A binder for this site has to cover tyrosine rings and small hydrophobic side chains while accommodating the charged groups and polar loop backbone beside them. The target is a thioredoxin domain-containing protein from Desulfolutivibrio, and the binder is a helical minibinder of 63 residues.

Target sequence: MAELPRVGDILPAFTLPAPGSAEDRAALGLTDNPAFGLGDVDGQCILFEVIGVYCVECHKQAPIFSRLHARLAKDAMLAGRVKMLAMAAGATEKEVEYLRAKGNYPFVVVNDPDYAAHKILGEPKTPFTMIVTREGKVLFAHLGVIADTASLYREFENMCR

Starting binder: MSKALKIVDKHLKNGADPESVTAAAEDLRKKGVKIDSEEEKREVKKYLRSKGLGIEAMFKLMQ

At the start, the binder's second helix sets P18 against target V53, Y54 and Y98, rests V21 on target Y54, and pairs E19 with target K102. A binder loop carrying G52 and L53 meets target T92 and E95, and the fourth helix covers target Y54, G90 and Y115.

All structures and effects described here are computed predictions, and none has been confirmed by experiment. Each design is made from the incumbent, the best binder so far, and compared with it.

## Design 1: positions 22 and 56

Introducing T22→L/E56→D into the binder sharply lowers its predicted affinity. In the incumbent, T22 only grazes target Y54, while E56 lies against target Y54, G90 and Y115 and hydrogen bonds to Y115. The variant cannot be placed reliably. Aspartate keeps the charge but may lack the reach for those contacts, although the larger leucine could also be responsible.

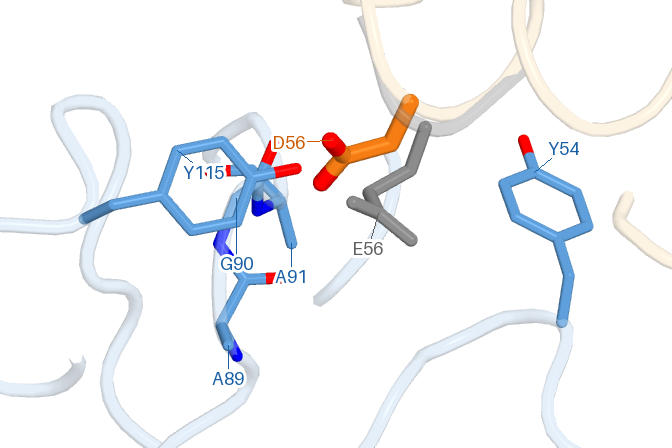
E56→D overlaid on the incumbent's pose near target Y54, G90 and Y115, with the old side chain gray, the new one orange and target residues blue. Only one of the repeated predictions is pictured each time, with dashes for its possible hydrogen bonds; the description keeps to bonds found in a majority of the models.

## Design 2: positions 56 and 57

Introduced into the incumbent, E56→V/A57→Y produces a large loss in predicted binding, with no dependable bound structure. Valine cannot make the glutamate's hydrogen bond to target Y115, and tyrosine puts a large ring where binder A57 meets target Y54. Crowding is plausible, but the two effects cannot be separated.

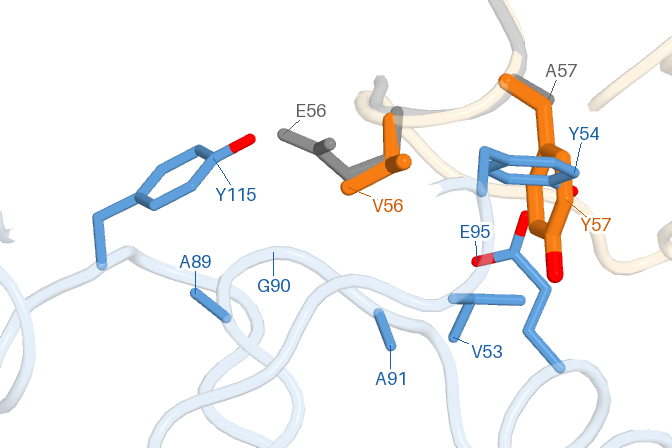
E56→V/A57→Y overlaid on the incumbent's pose, beside target V53, Y54, G90 and Y115.

## Design 3: positions 55 and 60

With I55→V/K60→L, modelled binding rises sharply. Binder V55 still rests on target Y115, and L60 takes over the lysine's contact with target Y54. Elsewhere, the backbones of binder K51 and G54 gain hydrogen bonds to target Y98 and E95 respectively, and binder L53 settles against Y98 as D17 eases away.

Leucine may suit the Y54 ring because it offers hydrocarbon without a charge to desolvate, though the trimmed side chain at 55 could matter too. Both substitutions are carried forward.

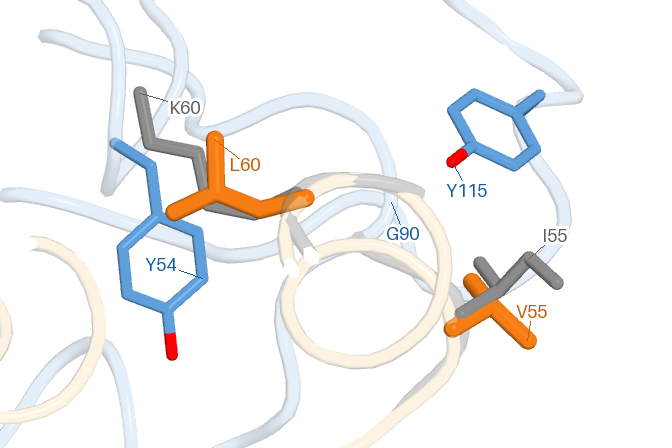
I55→V/K60→L with target Y54, G90 and Y115.

## Design 4: position 17

D17→L, applied to this binder, is predicted to yield a much looser complex. Binder D17 only brushes target Y98, so its contacts do not explain why the variant has no settled placement. An aspartate just before a helix often caps the exposed backbone amides, and leucine may remove that support from the second helix.

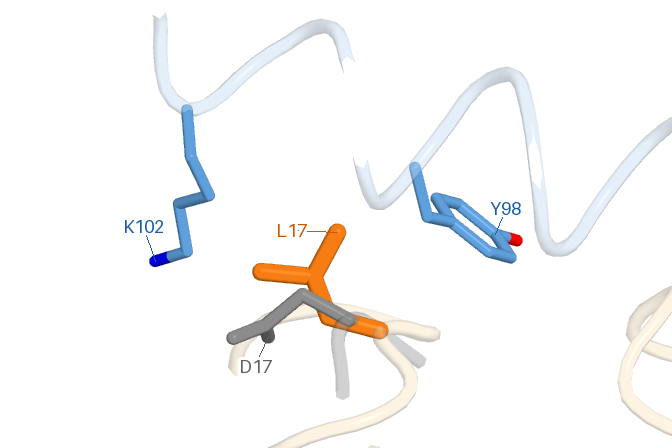
D17→L overlaid on the incumbent's pose, near target Y98 and K102.

## Design 5: positions 17 and 59

Introducing D17→E/F59→L greatly lowers the computed affinity and leaves the binding mode uncertain. Binder D17 and F59 make only marginal contact with target Y98 and Y115 respectively, which explains little. Glutamate generally caps helices less well than aspartate, so a structural role for position 17 remains plausible, though it is not isolated here.

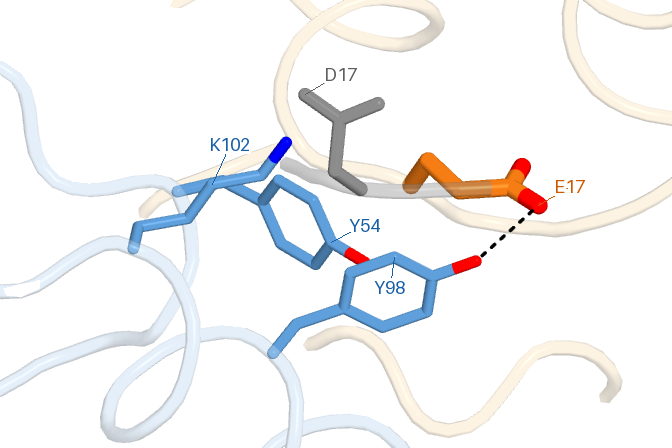
D17→E with target Y54, Y98 and K102.

## Design 6: positions 17 and 18

In the incumbent, D17→N/P18→E produces a steep loss in predicted binding, and no trustworthy complex emerges. Binder P18 occupies the patch formed by target V53, Y54 and Y98, where burying a carboxylate would probably be costly. Removing the charge from binder position 17 may also contribute.

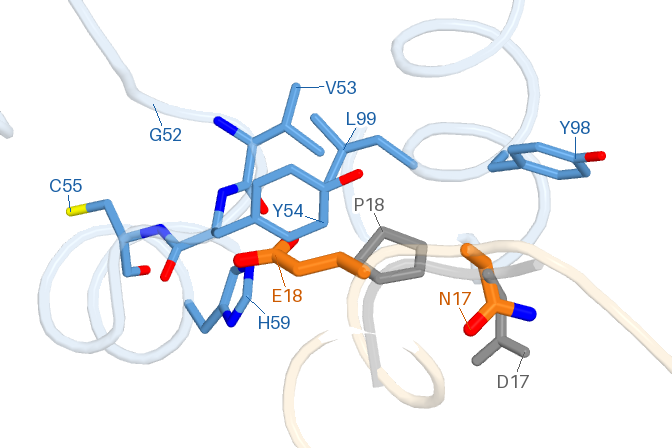
D17→N/P18→E overlaid on the incumbent's pose, near target V53, Y54, Y98 and L99.

## Design 7: position 53

With L53→D, modelled binding drops heavily. Binder L53 lies against target E95 and Y98, whereas the variant finds no convincing position. Aspartate removes hydrophobic surface and would bring a negative charge next to E95, so lost packing and repulsion are both likely causes.

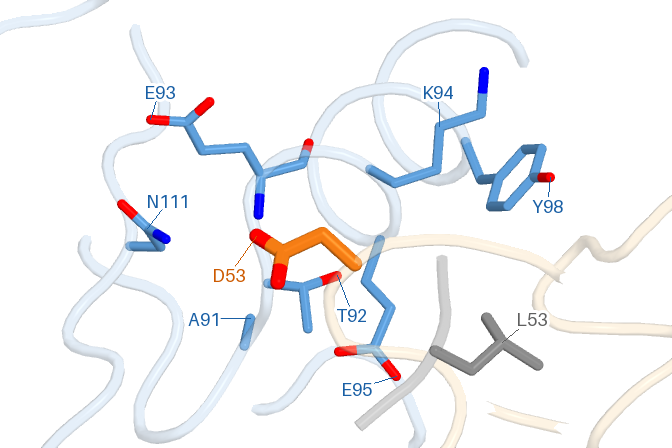
L53→D overlaid on the incumbent's pose, near target T92, K94, E95 and Y98.

## Design 8: positions 53 and 57

L53→F/A57→E yields what is predicted to be a far looser binder, with no reliable docking geometry. Phenylalanine keeps binder position 53 hydrophobic, but its rigid ring may not fit against target E95 and Y98. Glutamate meanwhile adds size and charge where alanine meets target Y54. Either could account for the loss.

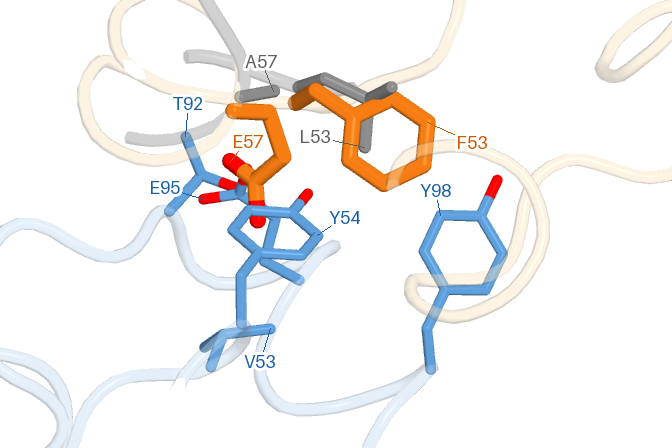
L53→F/A57→E overlaid on the incumbent's pose, beside target Y54, E95 and Y98.

## Design 9: position 52

Introducing G52→A strongly lowers predicted affinity. The backbone of binder G52 hydrogen bonds to target T92. With alanine, the binder sits differently and this residue has no consistent partner. Glycine permits backbone angles that other residues resist, so even a methyl group may disturb the loop's turn.

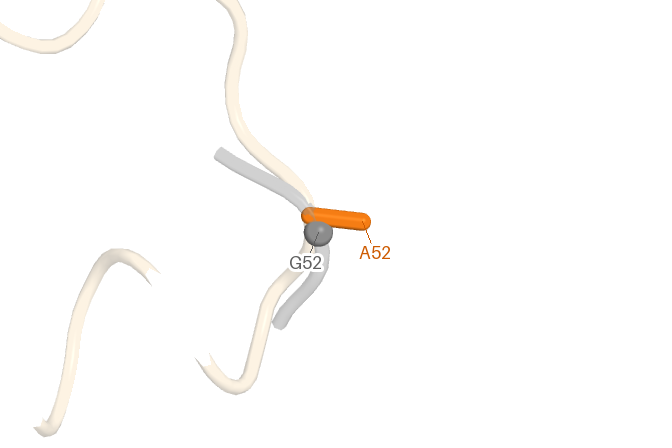
G52→A with the old binder laid onto the new pose and no target residue near enough to draw.

## Design 10: position 56

Introduced into the incumbent, E56→S produces a gain in predicted binding. The glutamate's contacts with target Y54 and Y115 disappear, including the hydrogen bond to Y115. Serine instead sits against target G90 and hydrogen bonds to its backbone through both its own backbone and its hydroxyl.

Around target Y98, binder D17 regains contact and E19 adds a hydrogen bond, while A16 and L53 lose their packing. The backbone of binder K51 switches from target Y98 to K94.

A small hydrogen bond donor probably lets the helix approach the target loop closely. The aspartate and valine tried earlier, each with a second substitution, have no such side-chain donor. S56 is carried forward.

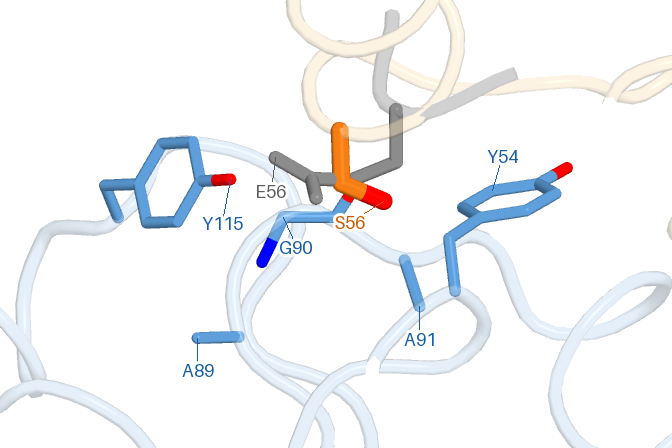
E56→S with target Y54, A89, G90, A91 and Y115.

## Design 11: positions 53 and 54

With L53→A/G54→L, computed binding falls steeply and the complex is poorly defined. Both binder residues engage target E95 in the incumbent, L53 by packing and G54 through a backbone hydrogen bond. Alanine removes most of the first side chain, while leucine may obstruct the close approach that glycine allows.

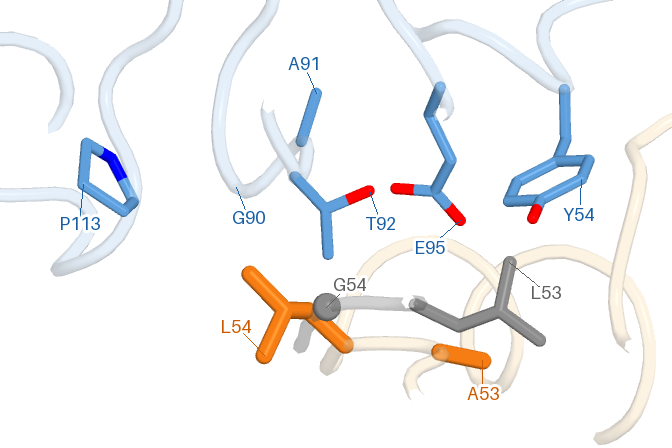
L53→A/G54→L with target Y54, G90, T92 and E95.

## Design 12: positions 18 and 57

P18→M/A57→F is expected to yield a much looser binder, and its placement is unresolved. Both substitutions enlarge residues that touch target Y54. Phenylalanine may overfill the alanine's space, consistent with the losses in designs carrying tyrosine or glutamate there, but methionine's share is unknown.

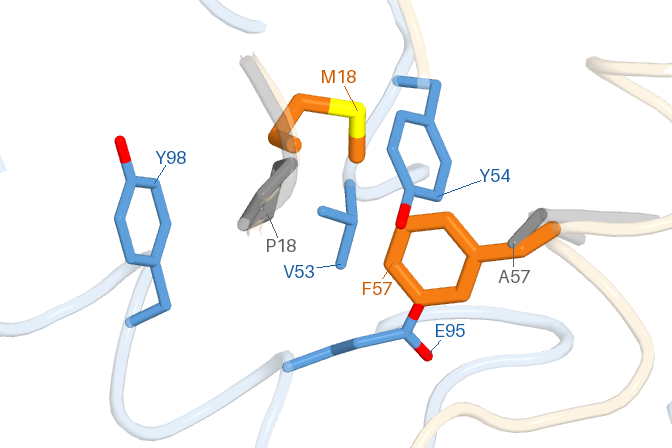
P18→M/A57→F overlaid on the incumbent's pose, beside target V53, Y54, E95 and Y98.

## Design 13: positions 52 and 54

Introducing G52→K/G54→P severely lowers predicted affinity, leaving no credible bound arrangement. These binder glycines make backbone hydrogen bonds to target T92 and E95 respectively. Both replacements restrict the backbone, and proline also lacks an amide hydrogen, so the loop probably cannot present the same bonding groups.

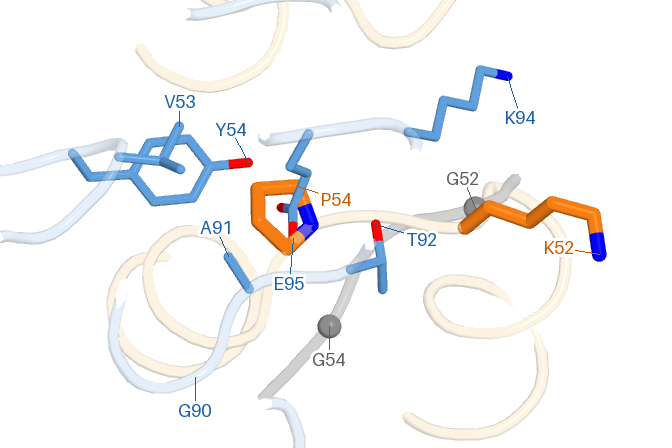
G52→K/G54→P overlaid on the incumbent's pose, near target T92, K94 and E95.

## Design 14: positions 53 and 59

In the incumbent, L53→R/F59→I produces a large loss in modelled binding. Binder R53 still lies against target E95 and I59 against target Y115, but the backbone bond from binder K51 to target K94 is lost. No salt bridge with E95 appears, so arginine may be partly desolvated without compensation. These modest contact changes do not fully explain the drop.

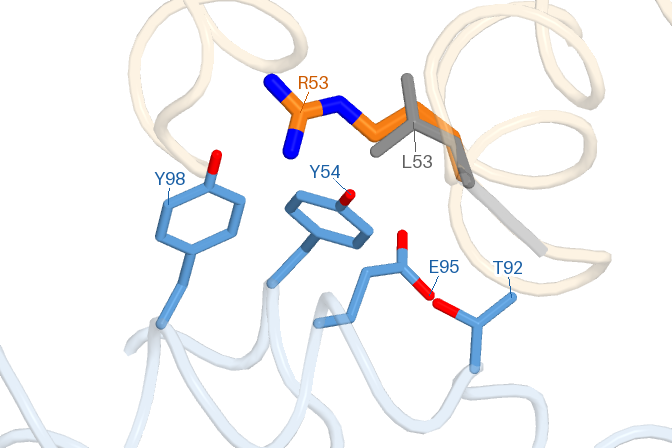
L53→R with target Y54, T92, E95 and Y98.

## Design 15: positions 51 and 52

With K51→D/G52→L, predicted binding drops sharply. Binder L52 keeps the backbone bond to target T92 and adds contact with K94, but D51 loses the backbone bond to K94 and only skims T92. Farther away, binder D17 and E19 lose their interactions with target Y98, and P18 leaves target V53. This suggests that altering the loop shifts the second helix as well.

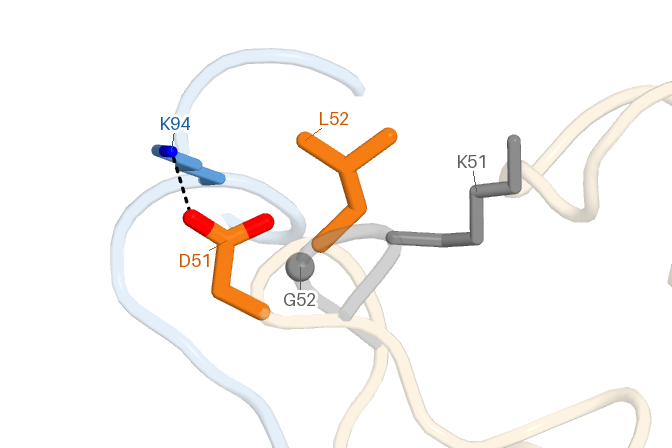
K51→D/G52→L with target K94.

## Design 16: positions 19 and 57

E19→M/A57→P yields a far looser binder in the prediction. Methionine gives up the salt bridge to target K102 and the hydrogen bond to Y98, which it now scarcely reaches. Proline still touches target Y54, but binder V55 and S56 lose their hydrogen bonds to target G90, perhaps because the start of the helix shifts. A new backbone bond from binder A16 to target K94 does not offset these losses.

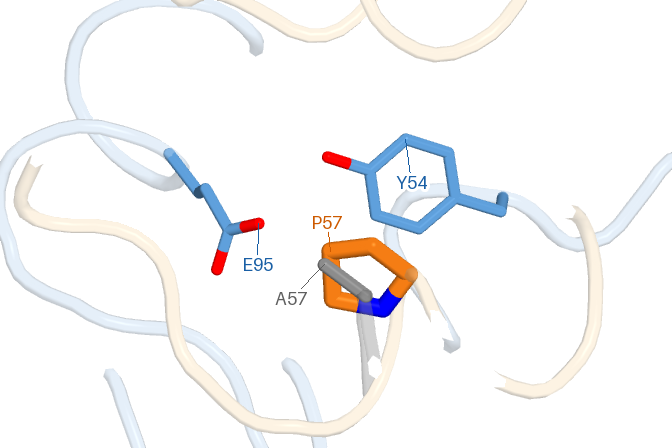
A57→P with target Y54 and E95.

## Design 17: positions 18 and 59

Introducing P18→L/F59→L raises predicted affinity. Binder L18 keeps the proline's contacts with target V53, Y54 and Y98 and extends to E95 and L99, while L59 stays against target Y115. Binder A16 gains a backbone bond to Y98. The packing of binder D17 and the hydrogen bond from E19 to that tyrosine are lost, as is the bond from binder K51 to target K94.

Fuller coverage of the hydrophobic patch by L18 is a plausible cause, though neither substitution is tested alone. On that reading, the earlier loss with methionine at 18 reflects its different shape or the accompanying A57→F. Both leucines are carried forward.

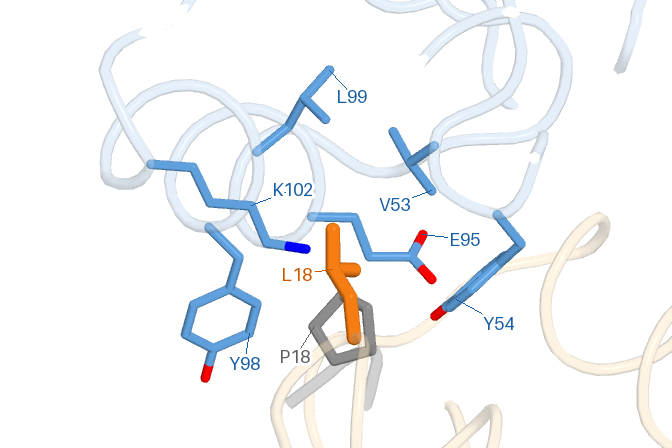
P18→L with target V53, Y54, E95, Y98, L99 and K102.

## Design 18: position 55

Introduced into the incumbent, V55→L produces essentially no net change in predicted binding. Leucine preserves the backbone bond to target G90 and the packing against Y115, and also reaches target D114. The extra contact apparently adds little, and valine stays.

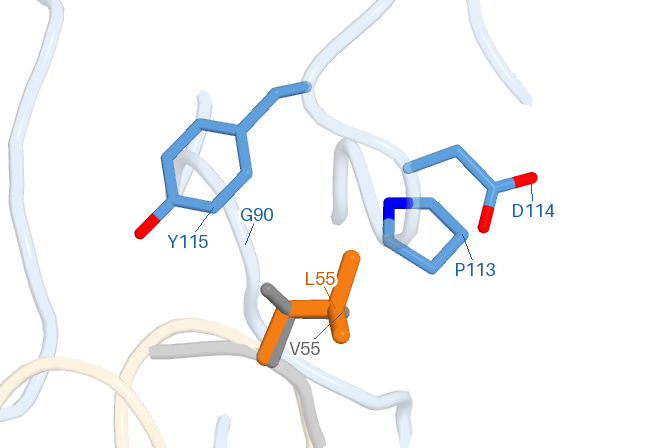
V55→L with target G90, P113, D114 and Y115.

## What the target favors

The best binder is design 17, which carries P18→L/I55→V/E56→S/F59→L/K60→L. Its interface is modelled with confidence, and its predicted binding is far better than that of the starting binder.

Final binder: MSKALKIVDKHLKNGADLESVTAAAEDLRKKGVKIDSEEEKREVKKYLRSKGLGVSAMLLLMQ

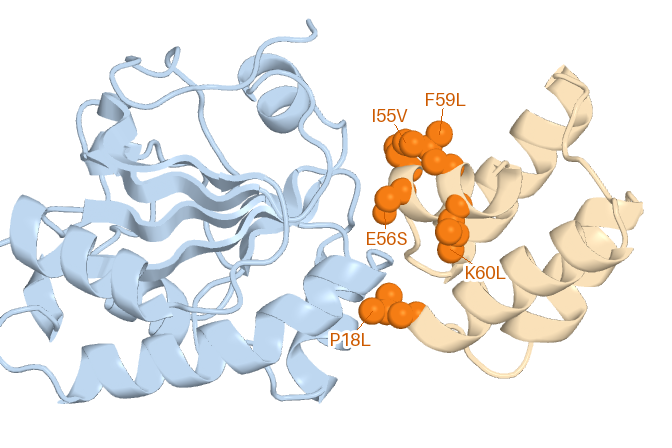
The final complex, with the target pale blue, the binder pale orange and the side chains that differ from the start as orange spheres.

The predictions favor aliphatic side chains against the target's tyrosines. Binder L18 fills the patch around target V53, Y54, Y98 and L99, while binder V21, A57 and L60 also cover Y54. Binder V55 and L59 rest on target Y115, with leucine about as good as valine at 55. The polar contacts come from a small donor, serine, at binder position 56 facing the backbone of target G90, and from binder E19 paired with target K102. In the binder loop, the favored pattern is glycine at 52 and 54 around leucine at 53, presenting backbone to target T92 and E95.

Single substitutions in the binder argue against leucine in place of D17, alanine at 52 and aspartate at 53. Designs that replace binder A57 or G54, put an acid at 18 or remove the acid at 19 also have much weaker predicted binding, although that evidence comes only from paired substitutions.